Side-chain changes in a minibinder designed against a DUF6265 protein

The target was a DUF6265 domain-containing protein from Burkholderiales, and the sequence used may represent just one domain. Its binding site spanned several beta strands and adjoining loops, where arginines and lysines lay among nonpolar and aromatic side chains.

Target sequence: MKLRTQLAAAALAIAAGSAYAAPLDQLSWLSGCWADTSGADAGSGEQWTTQAAGSMMGMSRTIRNGRLASYEFMHITINDDGKAVFHAQPSGQPGASFTAITLTATEVVFEDLQHDFPQRIIYRYEAPSTLKASIEGMRKGTLKRIDYPMRRTACADQVQTR

Starting binder, a 90-residue minibinder: MDQAEIVLNAIIDYMEDLLKLPEETEDELEDYLYAFIPEEYLDDVEKLIDKFVGKKTKEDRKKVKKEMRKAFKKYEKEAKKKGKPPFYAR

In silico complex, binder last:
Amino acid sequence: MKLRTQLAAAALAIAAGSAYAAPLDQLSWLSGCWADTSGADAGSGEQWTTQAAGSMMGMSRTIRNGRLASYEFMHITINDDGKAVFHAQPSGQPGASFTAITLTATEVVFEDLQHDFPQRIIYRYEAPSTLKASIEGMRKGTLKRIDYPMRRTACADQVQTR
Amino acid sequence: MDQAEIVLNAIIDYMEDLLKLPEETEDELEDYLYAFIPEEYLDDVEKLIDKFVGKKTKEDRKKVKKEMRKAFKKYEKEAKKKGKPPFYAR
């Protein structure tokens, strides 16, 4: 009883301090470089900066048959309600924003129910090196889900220039 | 290369792959279409893919590829008028 009471008091002090941490500190597991494991060509994957000033910057691409099949620039911010917001920023197009409805040490779910597709963007982390990204939403009355499985990799492409 | 051109090239690659590996490619293409093509254009794109697979000569297939390029330029123009992206991200 005494040991559990002391650990509970210490846990409360730690939890109180953690309750004021920025939401993006819970997304530290997302930062770094991630290589596609679904069979796409080398160079496919995603990368994210660490958190700074309530922001994380990201980019993704898919290479298939020696060609760029898709790409996206993204960033995550914190809104006025203290929730993480995923901003999808396709080149040369208006963006779309998705608000976190779930945020844990291993999962984030961003949602916009008014978006045509996707309505959800999901990242699940399996330590130390697995990232399971997906998008999903209703299309023609059926839930559709697209998976982007990835593995942590070195950010080795830092030499490439113009 | 803008997003429309990238999506277009990927679809053309999928159409060529359907000629060789139809079962594996069909599922992958369906997922790609649902990820990137707005619902209002999906039917048109699927019809052009069917038309491509249905042609018997390389020359006739080349003409269908040209039709697909034309359609994508039209979609991009229409999306700009509406202030919307012509294709989904991710």
């Amino acid at each position: 009883m005494k040991l559990r009471t002391q650990l509970a008091a210490a846990a409360l002090a730690i939890a109180a301090g953690s309750a004021y941490a920025a939401p993006l500190d819970q997304l530290s597991w997302l930062s770094g470089c991630w290589a596609d494991t679904s069979g796409a060509d080398a160079g496919s994957g995603e990368q994210w900066t660490t958190q700074a000033a309530g922001s994380m910057m990201g980019m993704s691409r898919t290479i298939r048959n020696g060609r760029l099949a898709s790409y996206e620039f993204m960033h995550i911010t914190i809104n006025d309600d203290g929730k993480a917001v995923f901003h999808a920023q396709p080149s040369g197009q208006p963006g779309a924003s998705f608000t976190a409805i779930t945020l844990t040490a291993t999962e984030v779910v961003f949602e916009d129910l008014q978006h045509d597709f996707p309505q959800r963007i999901i990242y699940r982390y399996e330590a130390p090196s697995t990232l399971k990204a997906s998008i999903e939403g209703m299309r023609k009355g059926t839930l559709k889900r697209i998976d982007y499985p990835m593995r942590r990799t070195a950010c080795a492409d830092q030499v490439q220039t113009r | 290369m803008d997003q429309a051109e990238i999506v277009l090239n990927a679809i053309i690659d999928y159409m060529e792959d359907l000629l060789k590996l139809p079962e594996e490619t069909e599922d992958e293409l369906e997922d790609y279409l649902y990820a990137f093509i707005p619902e209002e254009y999906l039917d048109d794109v699927e019809k052009l893919i069917d038309k491509f697979v249905g042609k018997k000569t390389k020359e006739d297939r080349k003409k269908v590829k040209k039709e697909m390029r034309k359609a994508f330029k039209k979609y991009e123009k229409e999306a700009k008028k509406k202030g919307k992206p012509p294709f989904y991200a991710r």

All structures and effects described here were computed, and none was confirmed by experiment. Each variant was made from, and compared with, the best design so far, called the template.

The first variant put alanine in place of Pro86, in the binder's C-terminal loop, and predicted affinity increased greatly. Proline had only grazed the target's Gln93, whereas Ala86 formed a backbone hydrogen bond with it. Proline lacks an amide hydrogen and restricts the chain, so removing it probably freed the backbone to make this bond. The variant became the template.

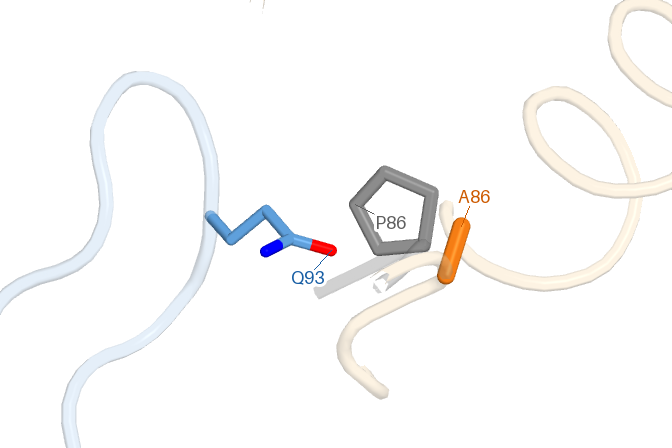
Alanine in place of Pro86 beside target Gln93, with the old side chain in gray, the new in orange and the target in blue. The close-ups each come from a single predicted structure, whose polar contacts are dashed; the discussion ignores those that don't recur across predictions.

Glycine in place of Ala35 in helix 2, with alanine in place of Asp43 in helix 3, was predicted to be harmless. Both small residues at 35 brushed the target's Phe117 and Ile146. Position 43 lost its salt bridge to the target's Lys140, suggesting that this pairing was dispensable. With nothing gained, the template stayed.

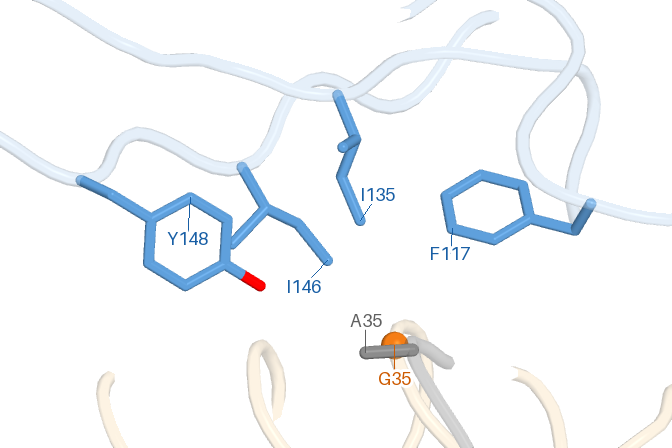
Glycine in place of Ala35, near target Phe117, Ile135, Ile146 and Tyr148.

Two changes in helix 2, arginine in place of Glu28 and glutamate in place of Tyr34, made predicted binding much weaker. Glu28 had paired with the target's Arg64, which would tend to repel an arginine. Glu34 gained a salt bridge to the target's Lys144 but no longer rested against its Arg139. The binder shifted, and its Ile6 left the target's Leu68, Ala69 and Tyr71.

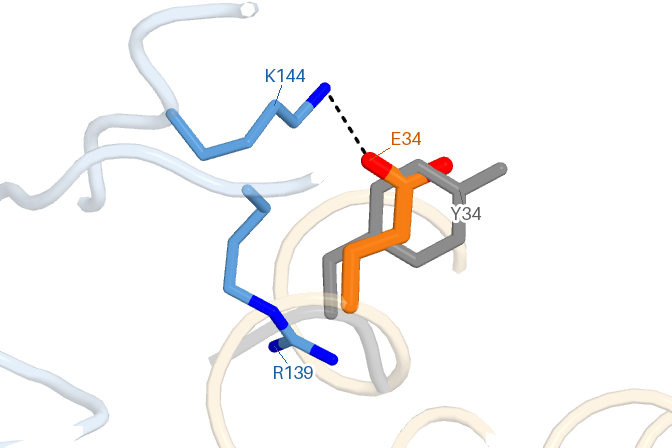
Glutamate in place of Tyr34 near target Arg139 and Lys144, with the old binder laid onto the new pose.

With leucine in place of Tyr14 in helix 1 and glutamate in place of Asp43, predicted affinity increased. Leu14 gave up tyrosine's hydrogen bond to the target's Arg64 but still lay against it, while Glu43 made no lasting contact. The binder's Asp13 moved from target Arg67 to Arg64 and Asn65. The smaller leucine may have made room for this, though neither change was tested alone. Both entered the template.

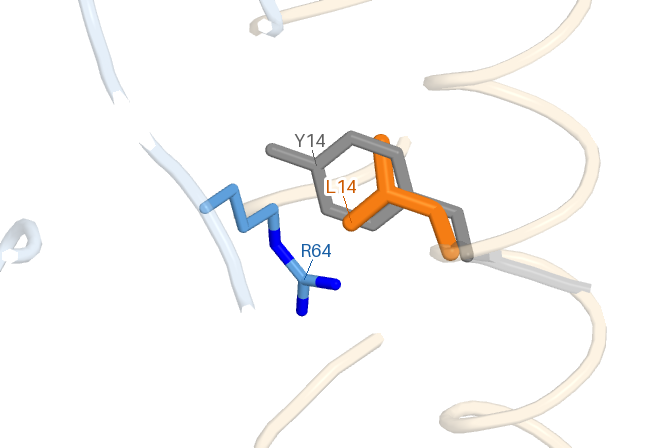
Leucine in place of Tyr14, beside target Arg64.

Glutamate in place of both Asp17, in helix 1, and Tyr34 was predicted to destabilize the complex strongly. The longer Glu17 kept the salt bridge to the target's Arg64 but lost the hydrogen bond to its Asn65. Glu34 again paired with target Lys144, giving up the ring's contacts with Arg139 and Lys140. Both variants carrying Glu34 had fared badly, hinting that the ring mattered more than a complementary charge.

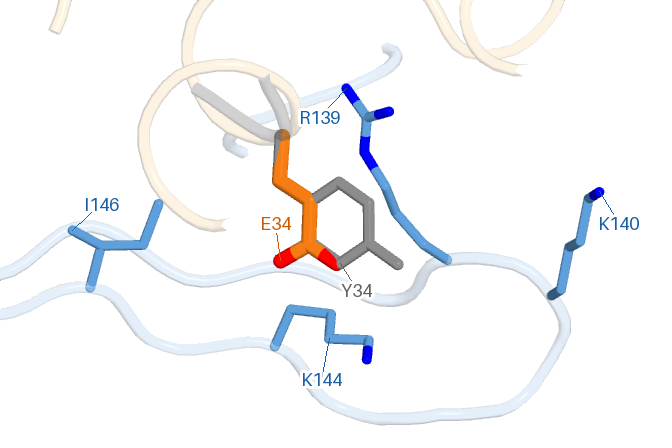
Glutamate in place of Tyr34, among target Arg139, Lys140, Lys144 and Ile146.

Next came leucine in place of Ile6 and asparagine in place of Asp17, both in helix 1. Predicted affinity decreased sharply. Leu6 still met the target's Leu68 and Tyr71 but missed Ala69. Uncharged Asn17 could not form a salt bridge with the target's Arg64 and only skimmed Asn65, and the binder's Asp13 let go of both. The lost charge was a plausible cause.

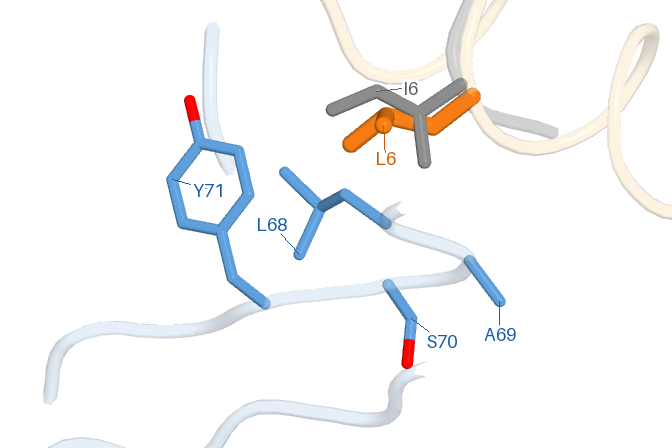
Leucine in place of Ile6, near target Leu68, Ala69, Ser70 and Tyr71.

Another variant combined tyrosine in place of Ile6 and asparagine in place of Asp17 with valine in place of Ala86 and glutamine in place of Ala89 in the C-terminal loop. Predicted binding was far weaker. Helix 1 again lost its hold on target Ala69 and its salt bridges to Arg64. Val86 kept the backbone bond to target Gln93, and Gln89 traded contact with target Pro90 for a hydrogen bond to Tyr148, evidently without compensating.

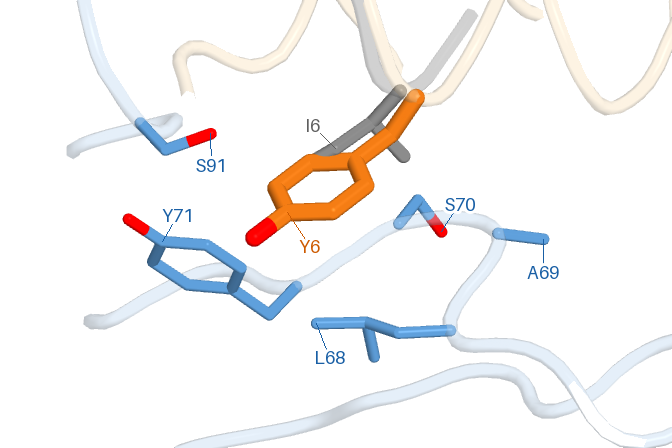
Tyrosine in place of Ile6, near target Leu68, Ala69, Tyr71 and Ser91.

Valine in place of Ala35, together with tryptophan in place of Leu42 in helix 3, was predicted to be very harmful. Val35 touched the same target residues as lightly as alanine had, and Trp42 added target Arg139 to its contact with Lys140. However, salt bridges from binder Glu30 to target Lys144 and from binder Glu46 to target Lys140 disappeared. The extra bulk may have disturbed this region.

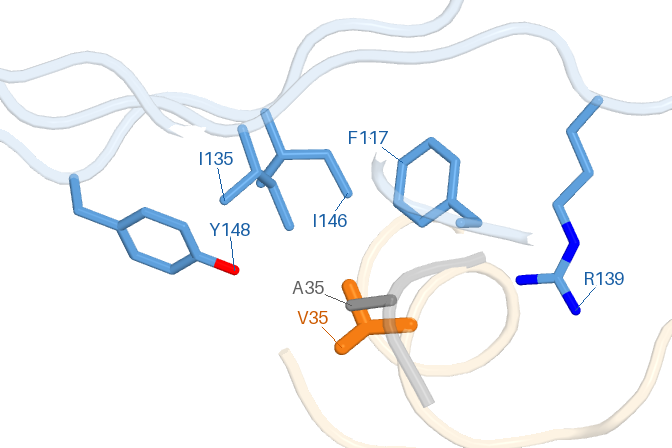
Valine in place of Ala35, near target Phe117, Ile135, Arg139, Ile146 and Tyr148.

Predicted affinity decreased steeply with serine in place of the N-terminal Met1, phenylalanine in place of Leu33 in helix 2, and isoleucine in place of Lys84 and alanine in place of Pro85 in the C-terminal loop. Pro85 had lain against the target's Gln93 and Pro94, while the others were peripheral. The variant could not be placed reliably on the target, so no contacts were available to explain the result.

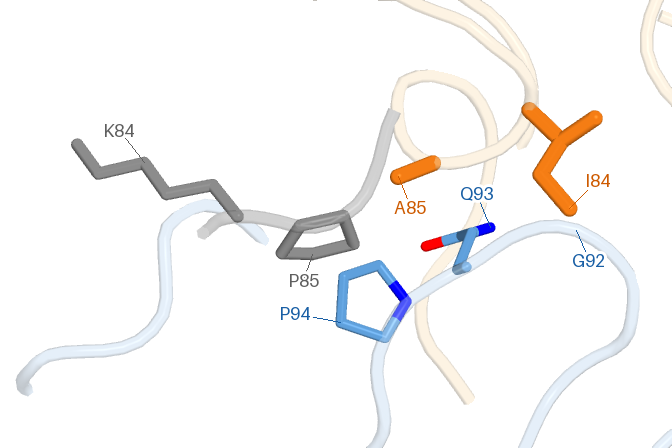
Alanine in place of Pro85 and isoleucine in place of Lys84, near target Gly92, Gln93 and Pro94.

The following variant had glycine in place of Pro38, just before helix 3, leucine in place of Glu39 and methionine in place of Leu42 within that helix, and histidine in place of Ala89. It was predicted to destabilize the complex severely. In the template, Glu39 had paired with target Arg139, Leu42 had met Lys140, and Ala89 had met Pro90. No dependable binding arrangement emerged, leaving the cause open.

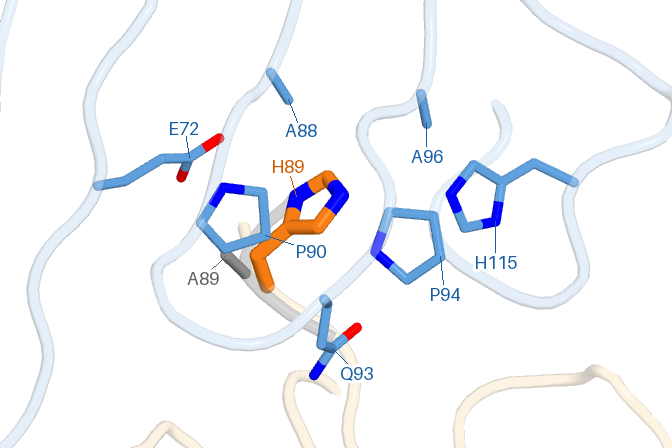
Histidine in place of Ala89, near target Glu72, Pro90, Gln93 and His115.

Tyrosine in place of Phe36 in helix 2, with alanine in place of Glu39, left predicted affinity about the same. Tyr36 stayed against the target's Ser70 and added a hydrogen bond to it. Ala39 lost the salt bridge to target Arg139, while its backbone bonded to target Asp116. These effects were either small or offsetting, and the template was retained.

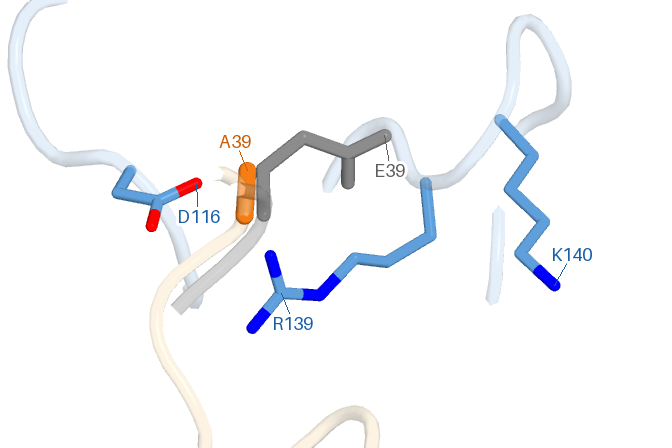
Alanine in place of Glu39, near target Asp116, Arg139 and Lys140.

Predicted binding became much weaker with lysine in place of Leu14 and serine in place of Phe87 in the C-terminal loop. Ser87 gained a backbone hydrogen bond to target Gln93, but Lys14 scarcely reached target Arg64, and binder Asp17 lost its salt bridge there. A positive charge beside that arginine probably upset the surrounding polar network.

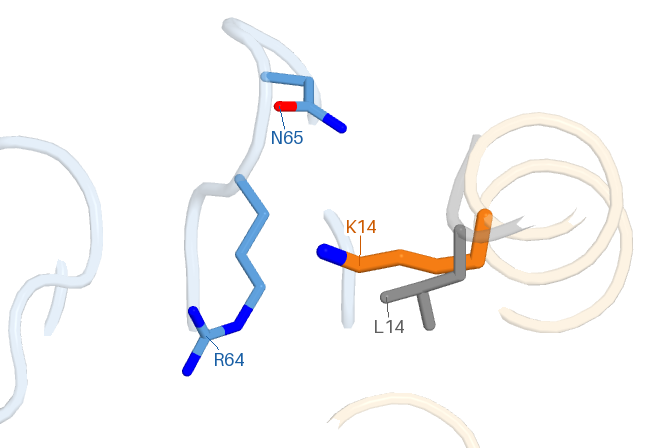
Lysine in place of Leu14, near target Arg64 and Asn65.

Tyrosine in place of Gln3 and isoleucine in place of Leu14, both in helix 1, were together predicted to be helpful. Glutamine had hardly engaged the target, whereas Tyr3 lay against target Tyr71 and hydrogen-bonded to its backbone. Ile14 met target Arg64 as leucine had, making the new ring the likelier source of the gain. This variant became the template.

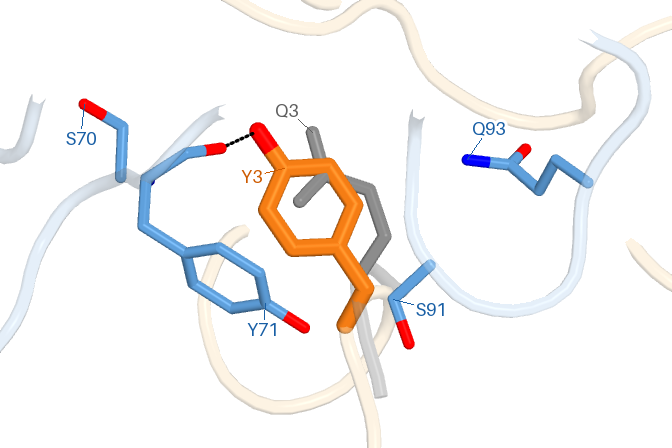
Tyrosine in place of Gln3, near target Ser70, Tyr71, Ser91 and Gln93.

Alanine in place of Glu39, this time with methionine in place of Pro85, had little effect on predicted affinity. Met85 reached beyond target Gln93 to Pro90, Ala96 and His115. Meanwhile, position 39 lost its bonds to target Arg139 and Lys140 while gaining a backbone bond to Asp116, and binder Tyr3 lost its hydrogen bond. Broader contact brought no net benefit, and neither change was kept.

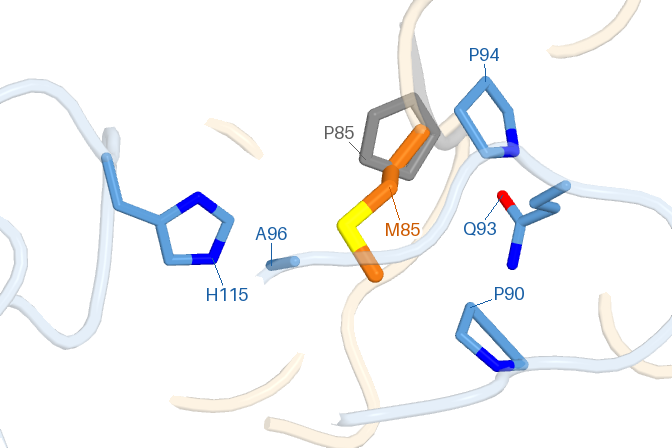
Methionine in place of Pro85, near target Pro90, Gln93, Pro94, Ala96 and His115.

A further variant carried leucine in place of Ile14, histidine in place of Phe36, alanine in place of Pro85 and glycine in place of Ala89. It was predicted to stabilize the complex. Leu14 and Ala85 preserved the contacts with target Arg64 and Gln93, while His36 loosened from target Ser70 and Gly89 from Glu72 and Pro90. Binder Tyr3 gained contact with target Ser70 but lost its hydrogen bond. The contacts did not clearly explain the gain, though a more flexible loop may have helped. All four changes entered the template.

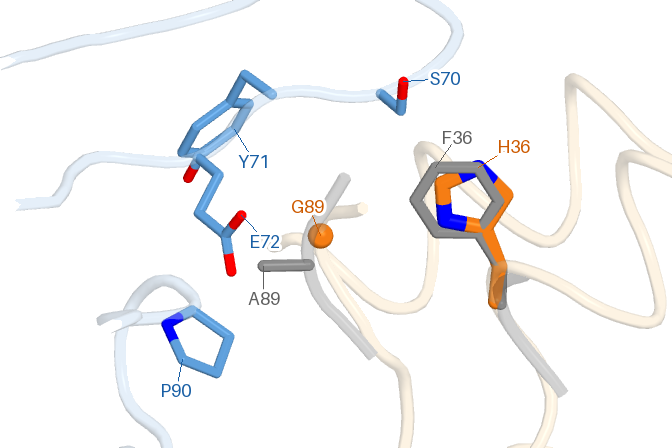
Glycine in place of Ala89 and histidine in place of Phe36, near target Ser70, Tyr71, Glu72 and Pro90.

With histidine in place of Asp17 and lysine in place of Ala35, predicted affinity decreased greatly, and the binder's position became uncertain. Histidine removed the acid that had engaged the target's Arg64 and Asn65. Lysine put a long, charged chain where alanine had faced target Phe117, Ile135, Ile146 and Tyr148. Either could have been responsible.

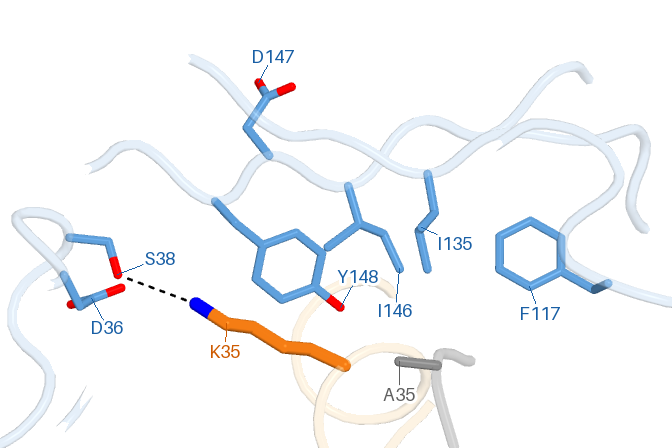
Lysine in place of Ala35, near target Phe117, Ile135, Ile146 and Tyr148.

Leucine in place of Asn9 in helix 1, phenylalanine in place of Leu14, proline in place of Val53 in helix 3 and proline in place of Ala85 were collectively predicted to be very harmful. Asn9, Leu14 and Ala85 had touched target Arg67, Arg64 and Gln93, respectively. Val53 had made no lasting contact, but proline could have disrupted its helix. No trustworthy complex was obtained to test that idea.

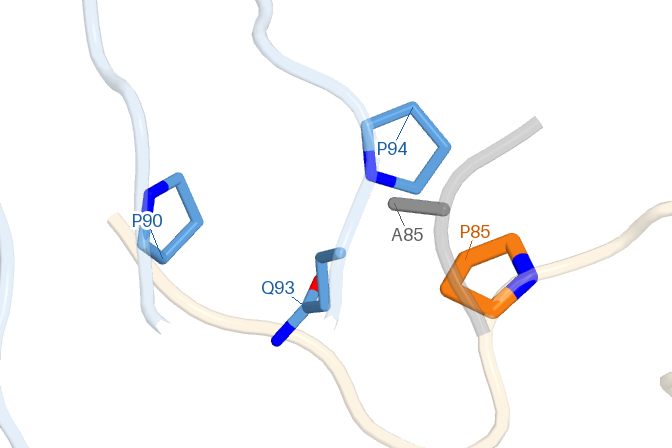
Proline in place of Ala85, near target Pro90, Gln93 and Pro94.

Aspartate in place of Glu28 and glutamine in place of Glu30 in helix 2, with proline in place of Gly83 and leucine in place of Ala85 in the C-terminal loop, made predicted binding far weaker. The glutamates had paired with target Arg64 and Lys144. Shortening one and neutralizing the other may have broken those bridges, and proline may have constrained the loop, but the placement was too uncertain to tell.

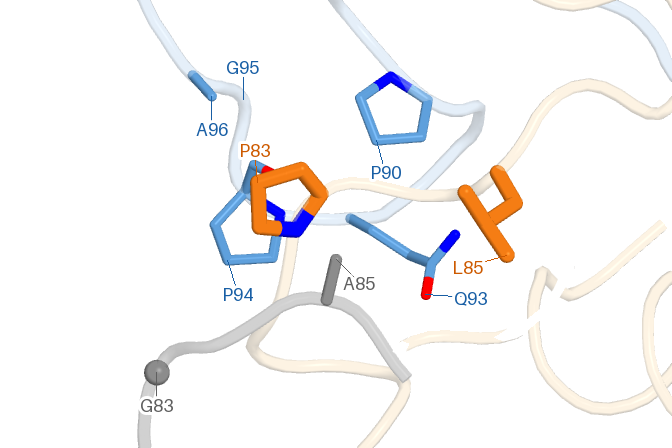
Leucine in place of Ala85 and proline in place of Gly83 near target Pro90, Gln93 and Pro94, with the variant laid onto the earlier pose.

The best design overall was the template that differed from the start by Tyr3, Leu14, His36, Glu43, Ala85, Ala86 and Gly89. Its interface was modelled with confidence, and its predicted binding was much stronger than the starting binder's.

Final sequence: MDYAEIVLNAIIDLMEDLLKLPEETEDELEDYLYAHIPEEYLEDVEKLIDKFVGKKTKEDRKKVKKEMRKAFKKYEKEAKKKGKAAFYGR

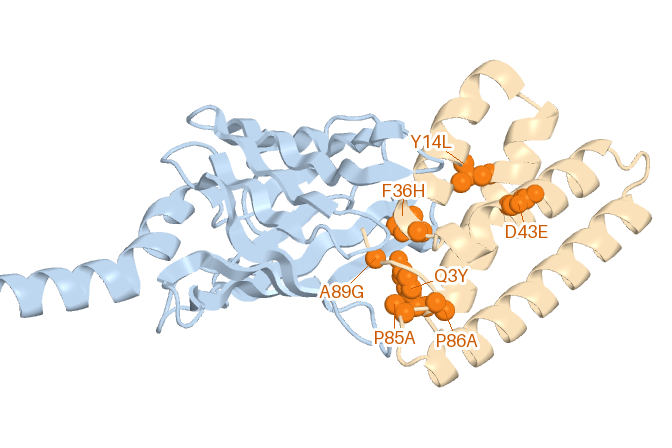
The final complex, with the target in pale blue, the binder in pale orange and side chains that differ from the start as orange spheres.

For this target, the predictions favor a binder with acidic Asp17 and Glu28 around the target's Arg64, and an aliphatic residue at 14 beside them. They favor Ile6 against the target's Leu68, Ala69 and Tyr71, with Tyr3 nearby. In helix 2 they favor Tyr34 against the target's Arg139 and Lys144, acids at 30 and 31 facing that lysine, and a small residue at 35. In the C-terminal loop they favor alanine over proline at 86, allowing a backbone bond to the target's Gln93. Binder Tyr88 against target Asp116 and binder Arg90 paired with target Glu46 also supported the modelled interface, though neither was varied, while the binder's acids at 39 and 43 appeared dispensable.

The predictions argue against positive charge near the target's Arg64, and against replacing the binder's Asp17 or Tyr34 or enlarging position 35. Since only the change at 86 was tested alone, these other preferences remain inferences from combined changes.